Engineer: The target is a thiol-disulfide isomerase from the Bacteroidota/Chlorobiota group, and the binder is a 75-residue minibinder.

Target sequence: MKKIIFFSLMLTFVMGAAAQDAEKNLKKLPAVNVKTLDGKVFNTADLNNDGKPMIVSFWALWCKPCINELTTIADVYQDWVEETGVKLVAVSIDDARSTSKVGPTVNGKGWDYEVLLDANGDFKRAMNVNMIPHTFLVNGNGEIVWQHTSFSEGSELQLIEMVRKLNRGESVESH

Starting design: QRLPWEELTPEQRRRRLMESFREQMRRNYGGKPPPQLYEIYAQRYRRRAQRKGMTEEEQEALAQEVRREMLRLMQ

Here is the predicted structure of the unmutated complex.
Amino acid sequence: MKKIIFFSLMLTFVMGAAAQDAEKNLKKLPAVNVKTLDGKVFNTADLNNDGKPMIVSFWALWCKPCINELTTIADVYQDWVEETGVKLVAVSIDDARSTSKVGPTVNGKGWDYEVLLDANGDFKRAMNVNMIPHTFLVNGNGEIVWQHTSFSEGSELQLIEMVRKLNRGESVESH
Amino acid sequence: QRLPWEELTPEQRRRRLMESFREQMRRNYGGKPPPQLYEIYAQRYRRRAQRKGMTEEEQEALAQEVRREMLRLMQ
């Protein structure tokens, strides 16, 4: 009886630890005030895509690999939207000295992403972003299910495959 | 609702891509895109047509149609 109870408690504790790890992988987007390109306050808890996936990409004007990633994705972005319904949210971490250049740069490159301005770094810090590029995949419930740092040519193919897996209800942790 | 891409005629494929282009211009620029986007969008849509299996002639015709529409929208 005591051995069976201990074994049952150990199974429960192991399942609890696995649930904690799964819950850690299901961390929600934080509630932080940022700004839209037109200067309006926006709370990141309001980020949504009508129950469809979101890509949240942290970038800056000075980050050449970020620019390369977002420019590469811009070429295929409408295909991704049509296939998967995904939305890309591009979060600039440019400081107050540079934020006025973000909008003209986005427009001049023909990027049609949703763009948020994190000039004070509150969203970056709440997401534990230390280096950019840093890309998150967020499910329809606002939960972070996958993330990746750095970019190299071809990395966008991994990103869209993770979106496809999420839409199919498959694990995005590469099982 | 809409027919799959693979079932479309060449003319229907061109119309579908031009609908997507016009929607982008309306959604992102209020139908009045900045002039520096002229060649960017022409080439983006040429490459989009290429990835979707359209012929080189169809790709060029689409890029020219995007250019003509951009010029009209800029006026």

How does the binder sit?

Analyst: All structures and outcomes here are computed, not measured. On the binder's second helix, R44, R47, R48, R51 and K52 face an acidic target helix carrying D75, D79 and E82. R44 also hydrogen-bonds to the backbone of a target loop at K109 and G110, where binder L37 rests. From the binder's first helix, Q24, R27 and N28 meet target D112. Residues we discuss numbered 74 or higher are the target's, and the rest are the binder's.

Engineer: What does R47->A do?

Analyst: It is expected to reduce affinity sharply. R47 lies against D75 and forms a salt bridge with it. Alanine has neither the reach nor the charge, and the design has no reliable predicted position on the target.

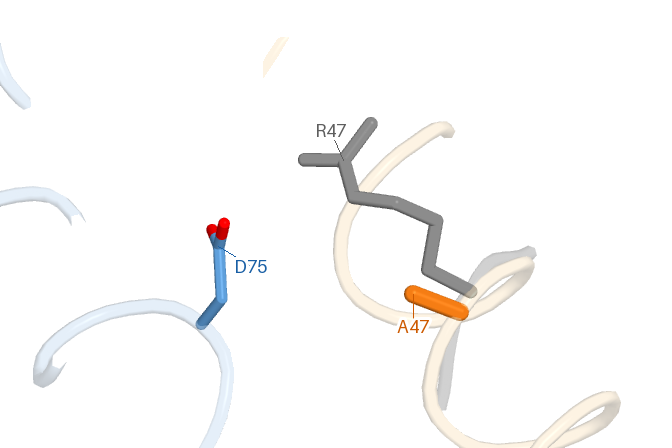
R47->A near target D75, with the old side chain gray, the new one orange and target residues blue. Only one of the repeated predictions is pictured each time, with dashes for its possible hydrogen bonds; the text follows the consensus of the predictions, so the two can differ.

Engineer: How about N28->H, R44->Q and R51->Q together?

Analyst: A large loss of affinity is expected. In the parent, N28 hydrogen-bonds to D112, R44 holds the loop backbone, and R51 pairs with D75 and D79. The new binding mode is uncertain, and no single mutation can be blamed.

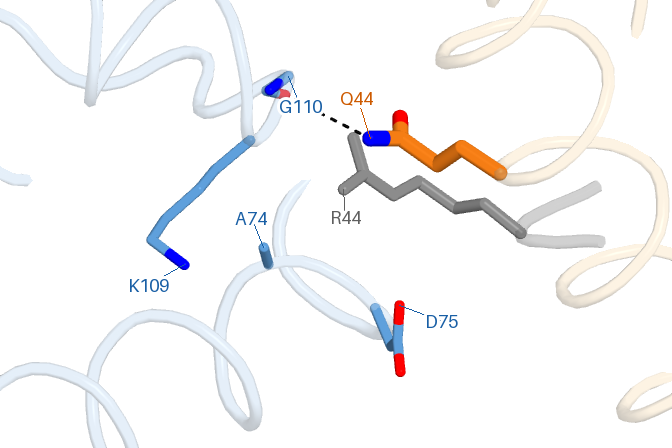
R44->Q with target A74, D75, K109 and G110.

Engineer: And R44->I alone?

Analyst: That is expected to reduce affinity greatly. Arginine lies along A74 and D75 while its tip bonds to the backbone of K109 and G110. Isoleucine only grazes the first pair, and its side chain cannot donate hydrogen bonds.

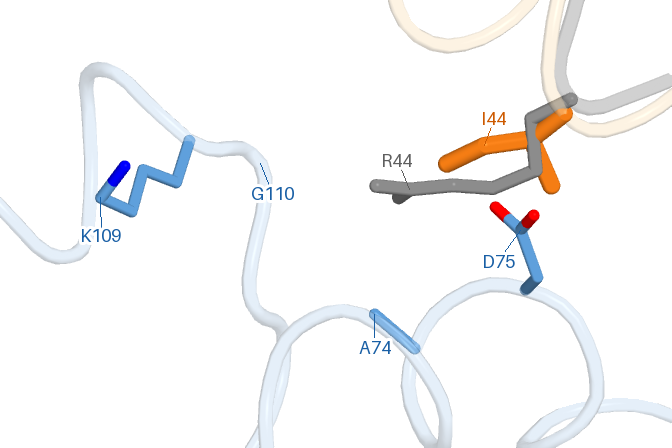
R44->I with target A74, D75, K109 and G110.

Engineer: What about R44->V?

Analyst: Predicted affinity falls steeply, and the binder's placement becomes unclear. Valine is also short and nonpolar, which suggests this position needs length and a hydrogen-bonding tip.

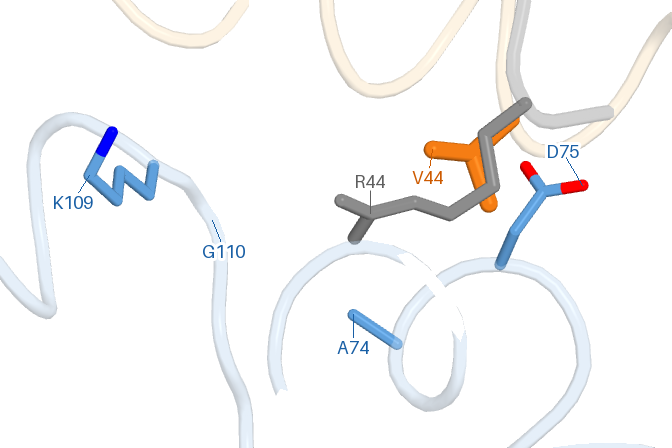
R44->V with target A74, D75, K109 and G110.

Engineer: What comes of P34->S, Y41->F and R48->Q?

Analyst: Affinity is expected to stay about level, so the parent stands. Q48 trades arginine's salt bridges to D79 and E82 for a hydrogen bond to D79. F41 sits more fully against G110, while S34, in the binder's loop, loses a faint contact with N107. New hydrogen bonds from S20 to Q78 and Y29 to N107 may offset the losses.

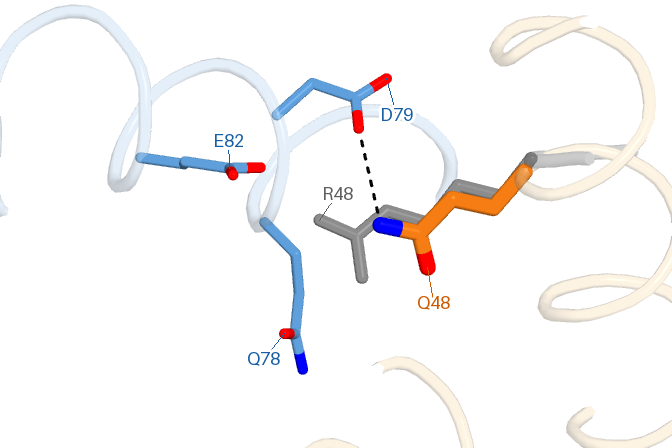
R48->Q with target Q78, D79 and E82.

Engineer: How does N28->D fare?

Analyst: It is expected to reduce affinity severely. Asparagine hydrogen-bonds to D112, whereas aspartate puts a negative charge beside that carboxylate. The shapes are similar, so repulsion is a likely cause.

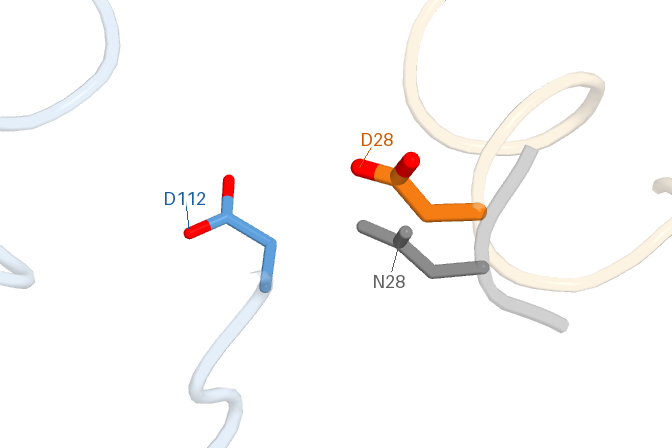
N28->D beside target D112.

Engineer: And R47->M?

Analyst: Expect a large reduction in affinity. Methionine is long but makes no lasting target contact. Both R47 and R51 lose their salt bridges to D75, although R44 gains one. Taken with alanine, this suggests that position 47 needs the charge.

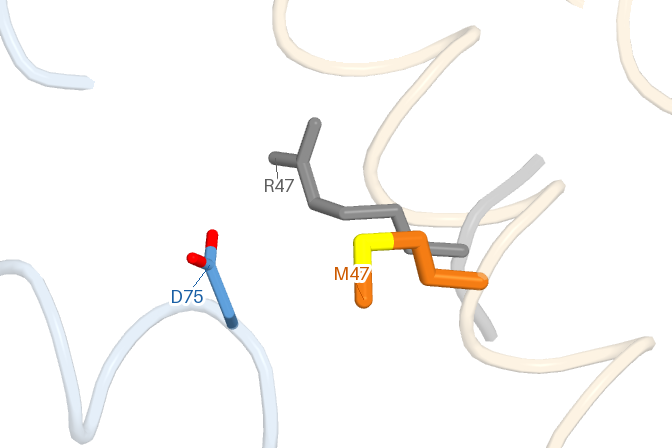
R47->M near target D75.

Engineer: What happens with N28->R?

Analyst: This mutation is expected to enhance affinity, and the design becomes the parent. Arginine gives up the hydrogen bond to D112 but still rests against it, and reaches on to bond with N107 and the W111 backbone. R27 also gains a hydrogen bond to Q78. A long, positive donor probably suits this loop, with its acid and backbone carbonyls.

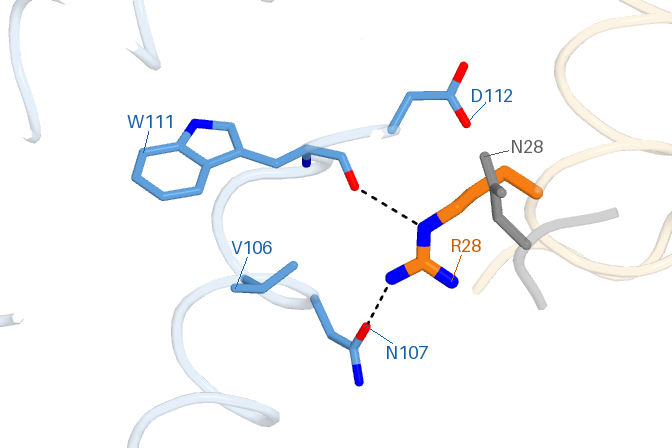
N28->R with target V106, N107, W111 and D112.

Engineer: On that parent, what does R48->H do?

Analyst: It is expected to reduce affinity substantially. Histidine still touches Q78 and D79 and hydrogen-bonds to D79, but both salt bridges go, as do first-helix contacts with Q78 and E82. Glutamine loses the same bridges without a net penalty, though with other mutations and another parent, so charge may be only part of the explanation.

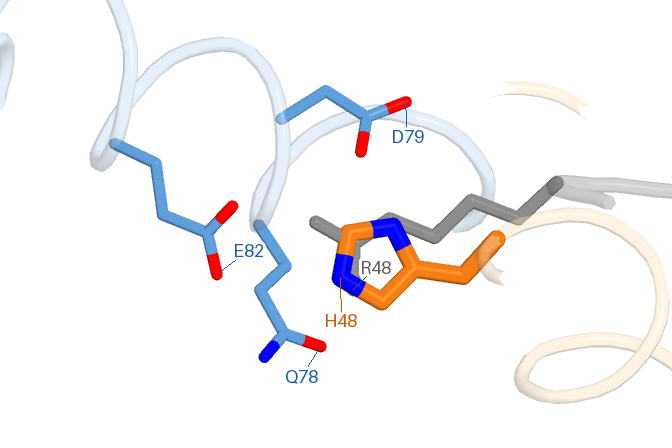
R48->H with target Q78, D79 and E82.

Engineer: What about S20->P, in the first helix?

Analyst: Little change in affinity is expected, and the parent stays. Serine's hydrogen bond to E82 gives way to a glancing contact with Q78. Q24 and R27 let go of Q78 while Y29 and Q36 meet N107 and G108, so the exchanges may cancel.

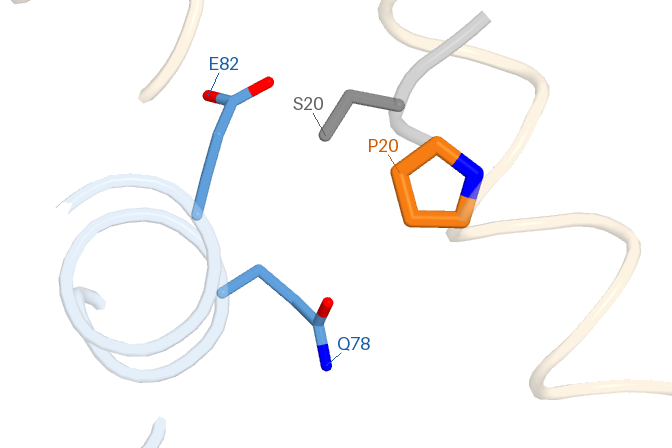
S20->P with target Q78 and E82.

Engineer: And K52->R?

Analyst: Predicted affinity is essentially unchanged, so lysine stays. Either side chain forms a salt bridge with D79.

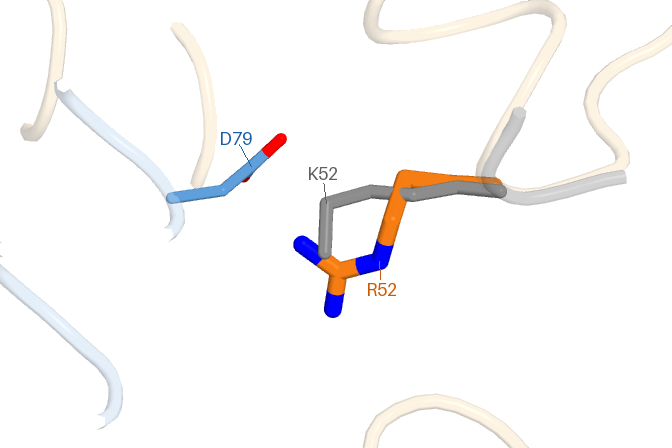
K52->R beside target D79.

Engineer: How do Q24->E, I40->M and R44->F do together?

Analyst: They are expected to reduce affinity heavily. In the parent, Q24 touches Q78 and D112, and I40 brushes G108 and K109. The variant has no dependable pose. Phenylalanine lacks R44's hydrogen bonds and glutamate could repel D112, but their effects cannot be separated.

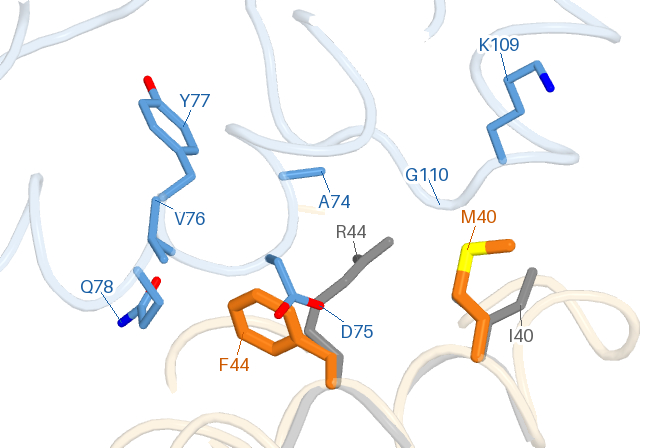
R44->F and I40->M laid onto the parent's pose, with target A74 to Q78, K109 and G110.

Engineer: What does L37->A give?

Analyst: It is expected to enhance affinity, and it is carried forward. Leucine rests on G108 and G110, while alanine makes no persistent contact. Instead, Q36 meets G108 and I40 meets G110, though R47 and R51 lose some packing. Less bulk may let the helix settle against the loop, but the contacts do not clearly explain the gain.

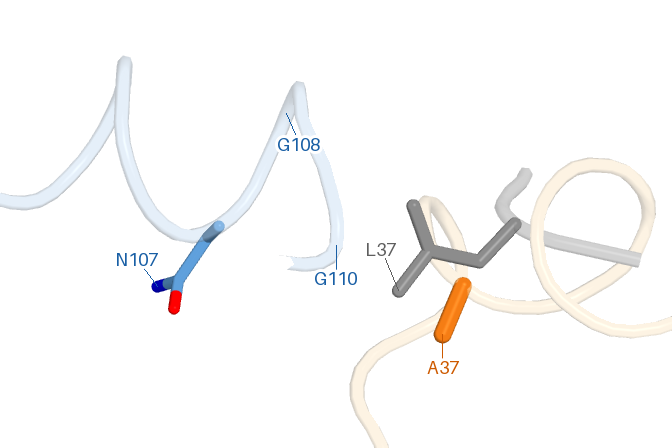
L37->A with target N107, G108 and G110.

Engineer: What does S20->P do now that A37 is present?

Analyst: Here it is expected to reduce affinity, so the parent stays. Proline lies against Q78, but the bond to E82 is lost, along with R27's bond to Q78 and R28's contact with D112. New hydrogen bonds from Q24 and Y29 apparently do not compensate. Proline's effect seems to depend on the surrounding sequence.

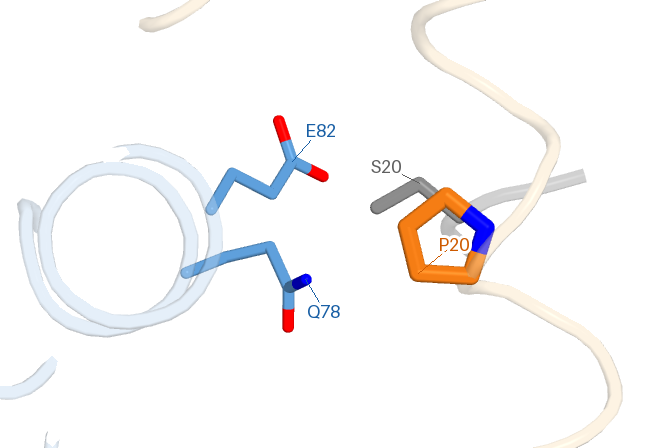
S20->P with target Q78 and E82, the old binder laid onto the new pose.

Engineer: And S20->P combined with Y38->L and Y41->L?

Analyst: Together they are expected to enhance affinity, giving a new parent. P20 again exchanges E82 for Q78. L41 keeps tyrosine's contact with G110 without its backbone hydrogen bond, which Q24 now supplies, and Y29 bonds to the N107 backbone. Neither residue at 38 steadily touches the target. Since proline alone is unfavorable on the same parent, one or both leucines probably tip the balance.

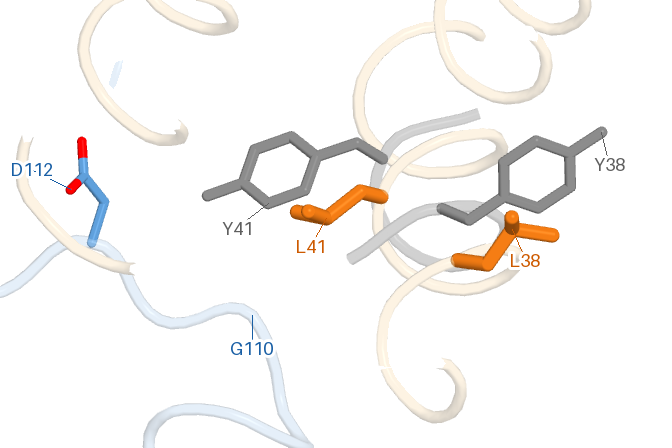
Y41->L and Y38->L with target G110 and D112.

Engineer: What about Q24->L, L41->F and R51->I?

Analyst: A steep reduction in affinity is expected. L24 still touches D112 but cannot bond to G110, while F41 keeps leucine's contact there. I51 only skims V76 and D79, losing arginine's salt bridges to D75 and D79. R27's bridge to D112 also goes. Several polar links vanish together, so the cause may be shared.

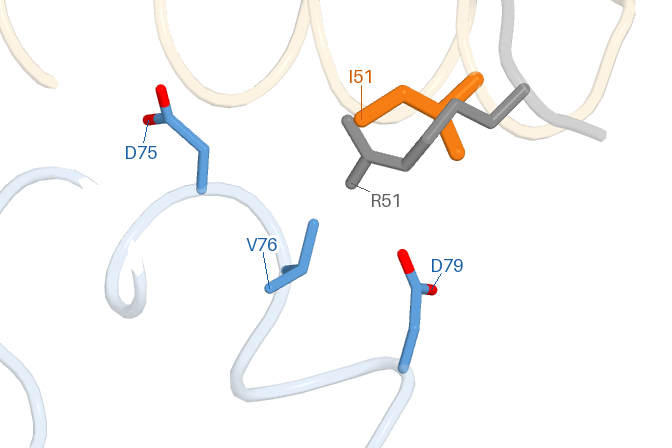
R51->I with target D75, V76 and D79.

Engineer: And R51->L alone?

Analyst: It is expected to reduce affinity. Leucine just brushes V76, giving up both salt bridges and a hydrogen bond to the D75 backbone. R48 also loses contacts. R44 and K52 pick up bridges to D75 and D79, but seemingly cannot replace one arginine spanning both acids.

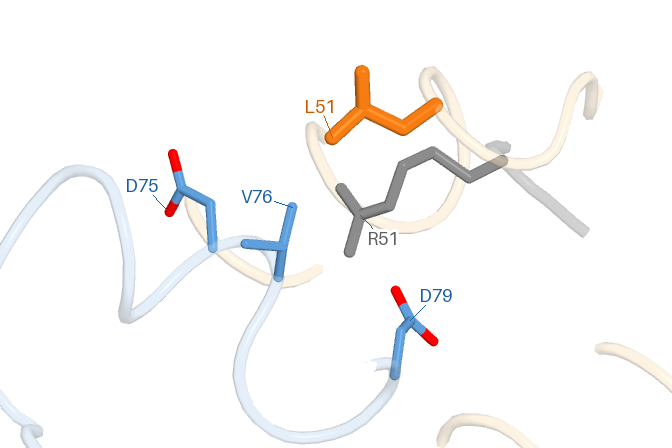
R51->L with target D75, V76 and D79.

Engineer: Which design is best overall?

Analyst: The one carrying S20->P, N28->R, L37->A, Y38->L and Y41->L. It is expected to bind much more strongly than the starting design, and its interface is predicted with confidence.

Final design: QRLPWEELTPEQRRRRLMEPFREQMRRRYGGKPPPQALEILAQRYRRRAQRKGMTEEEQEALAQEVRREMLRLMQ

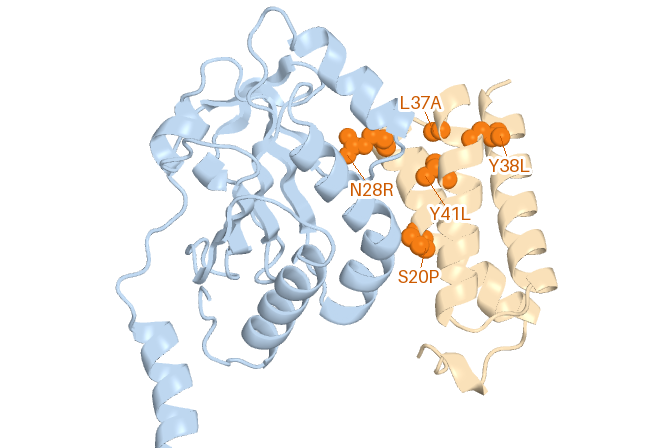
The final complex, with the target pale blue, the binder pale orange and side chains that differ from the start as orange spheres.

Engineer: So what does this target want from a binder?

Analyst: The predictions favor a row of arginines facing its acidic helix: R47 at D75, R48 at D79 and E82, R51 across D75 and D79, and R44 reaching the backbone of K109 and G110. Lysine or arginine serves at 52.

Around the target's loop, they favor hydrogen-bond donors, with Q24 at G110, R28 at the Y113 backbone and Y29 at N107, while R27 pairs with D112. A small residue is preferred at 37, and proline at 20 is favored only alongside leucines at 38 and 41. They argue against nonpolar replacements at 44, 47 and 51, histidine at 48, and a negative charge at 28 beside D112.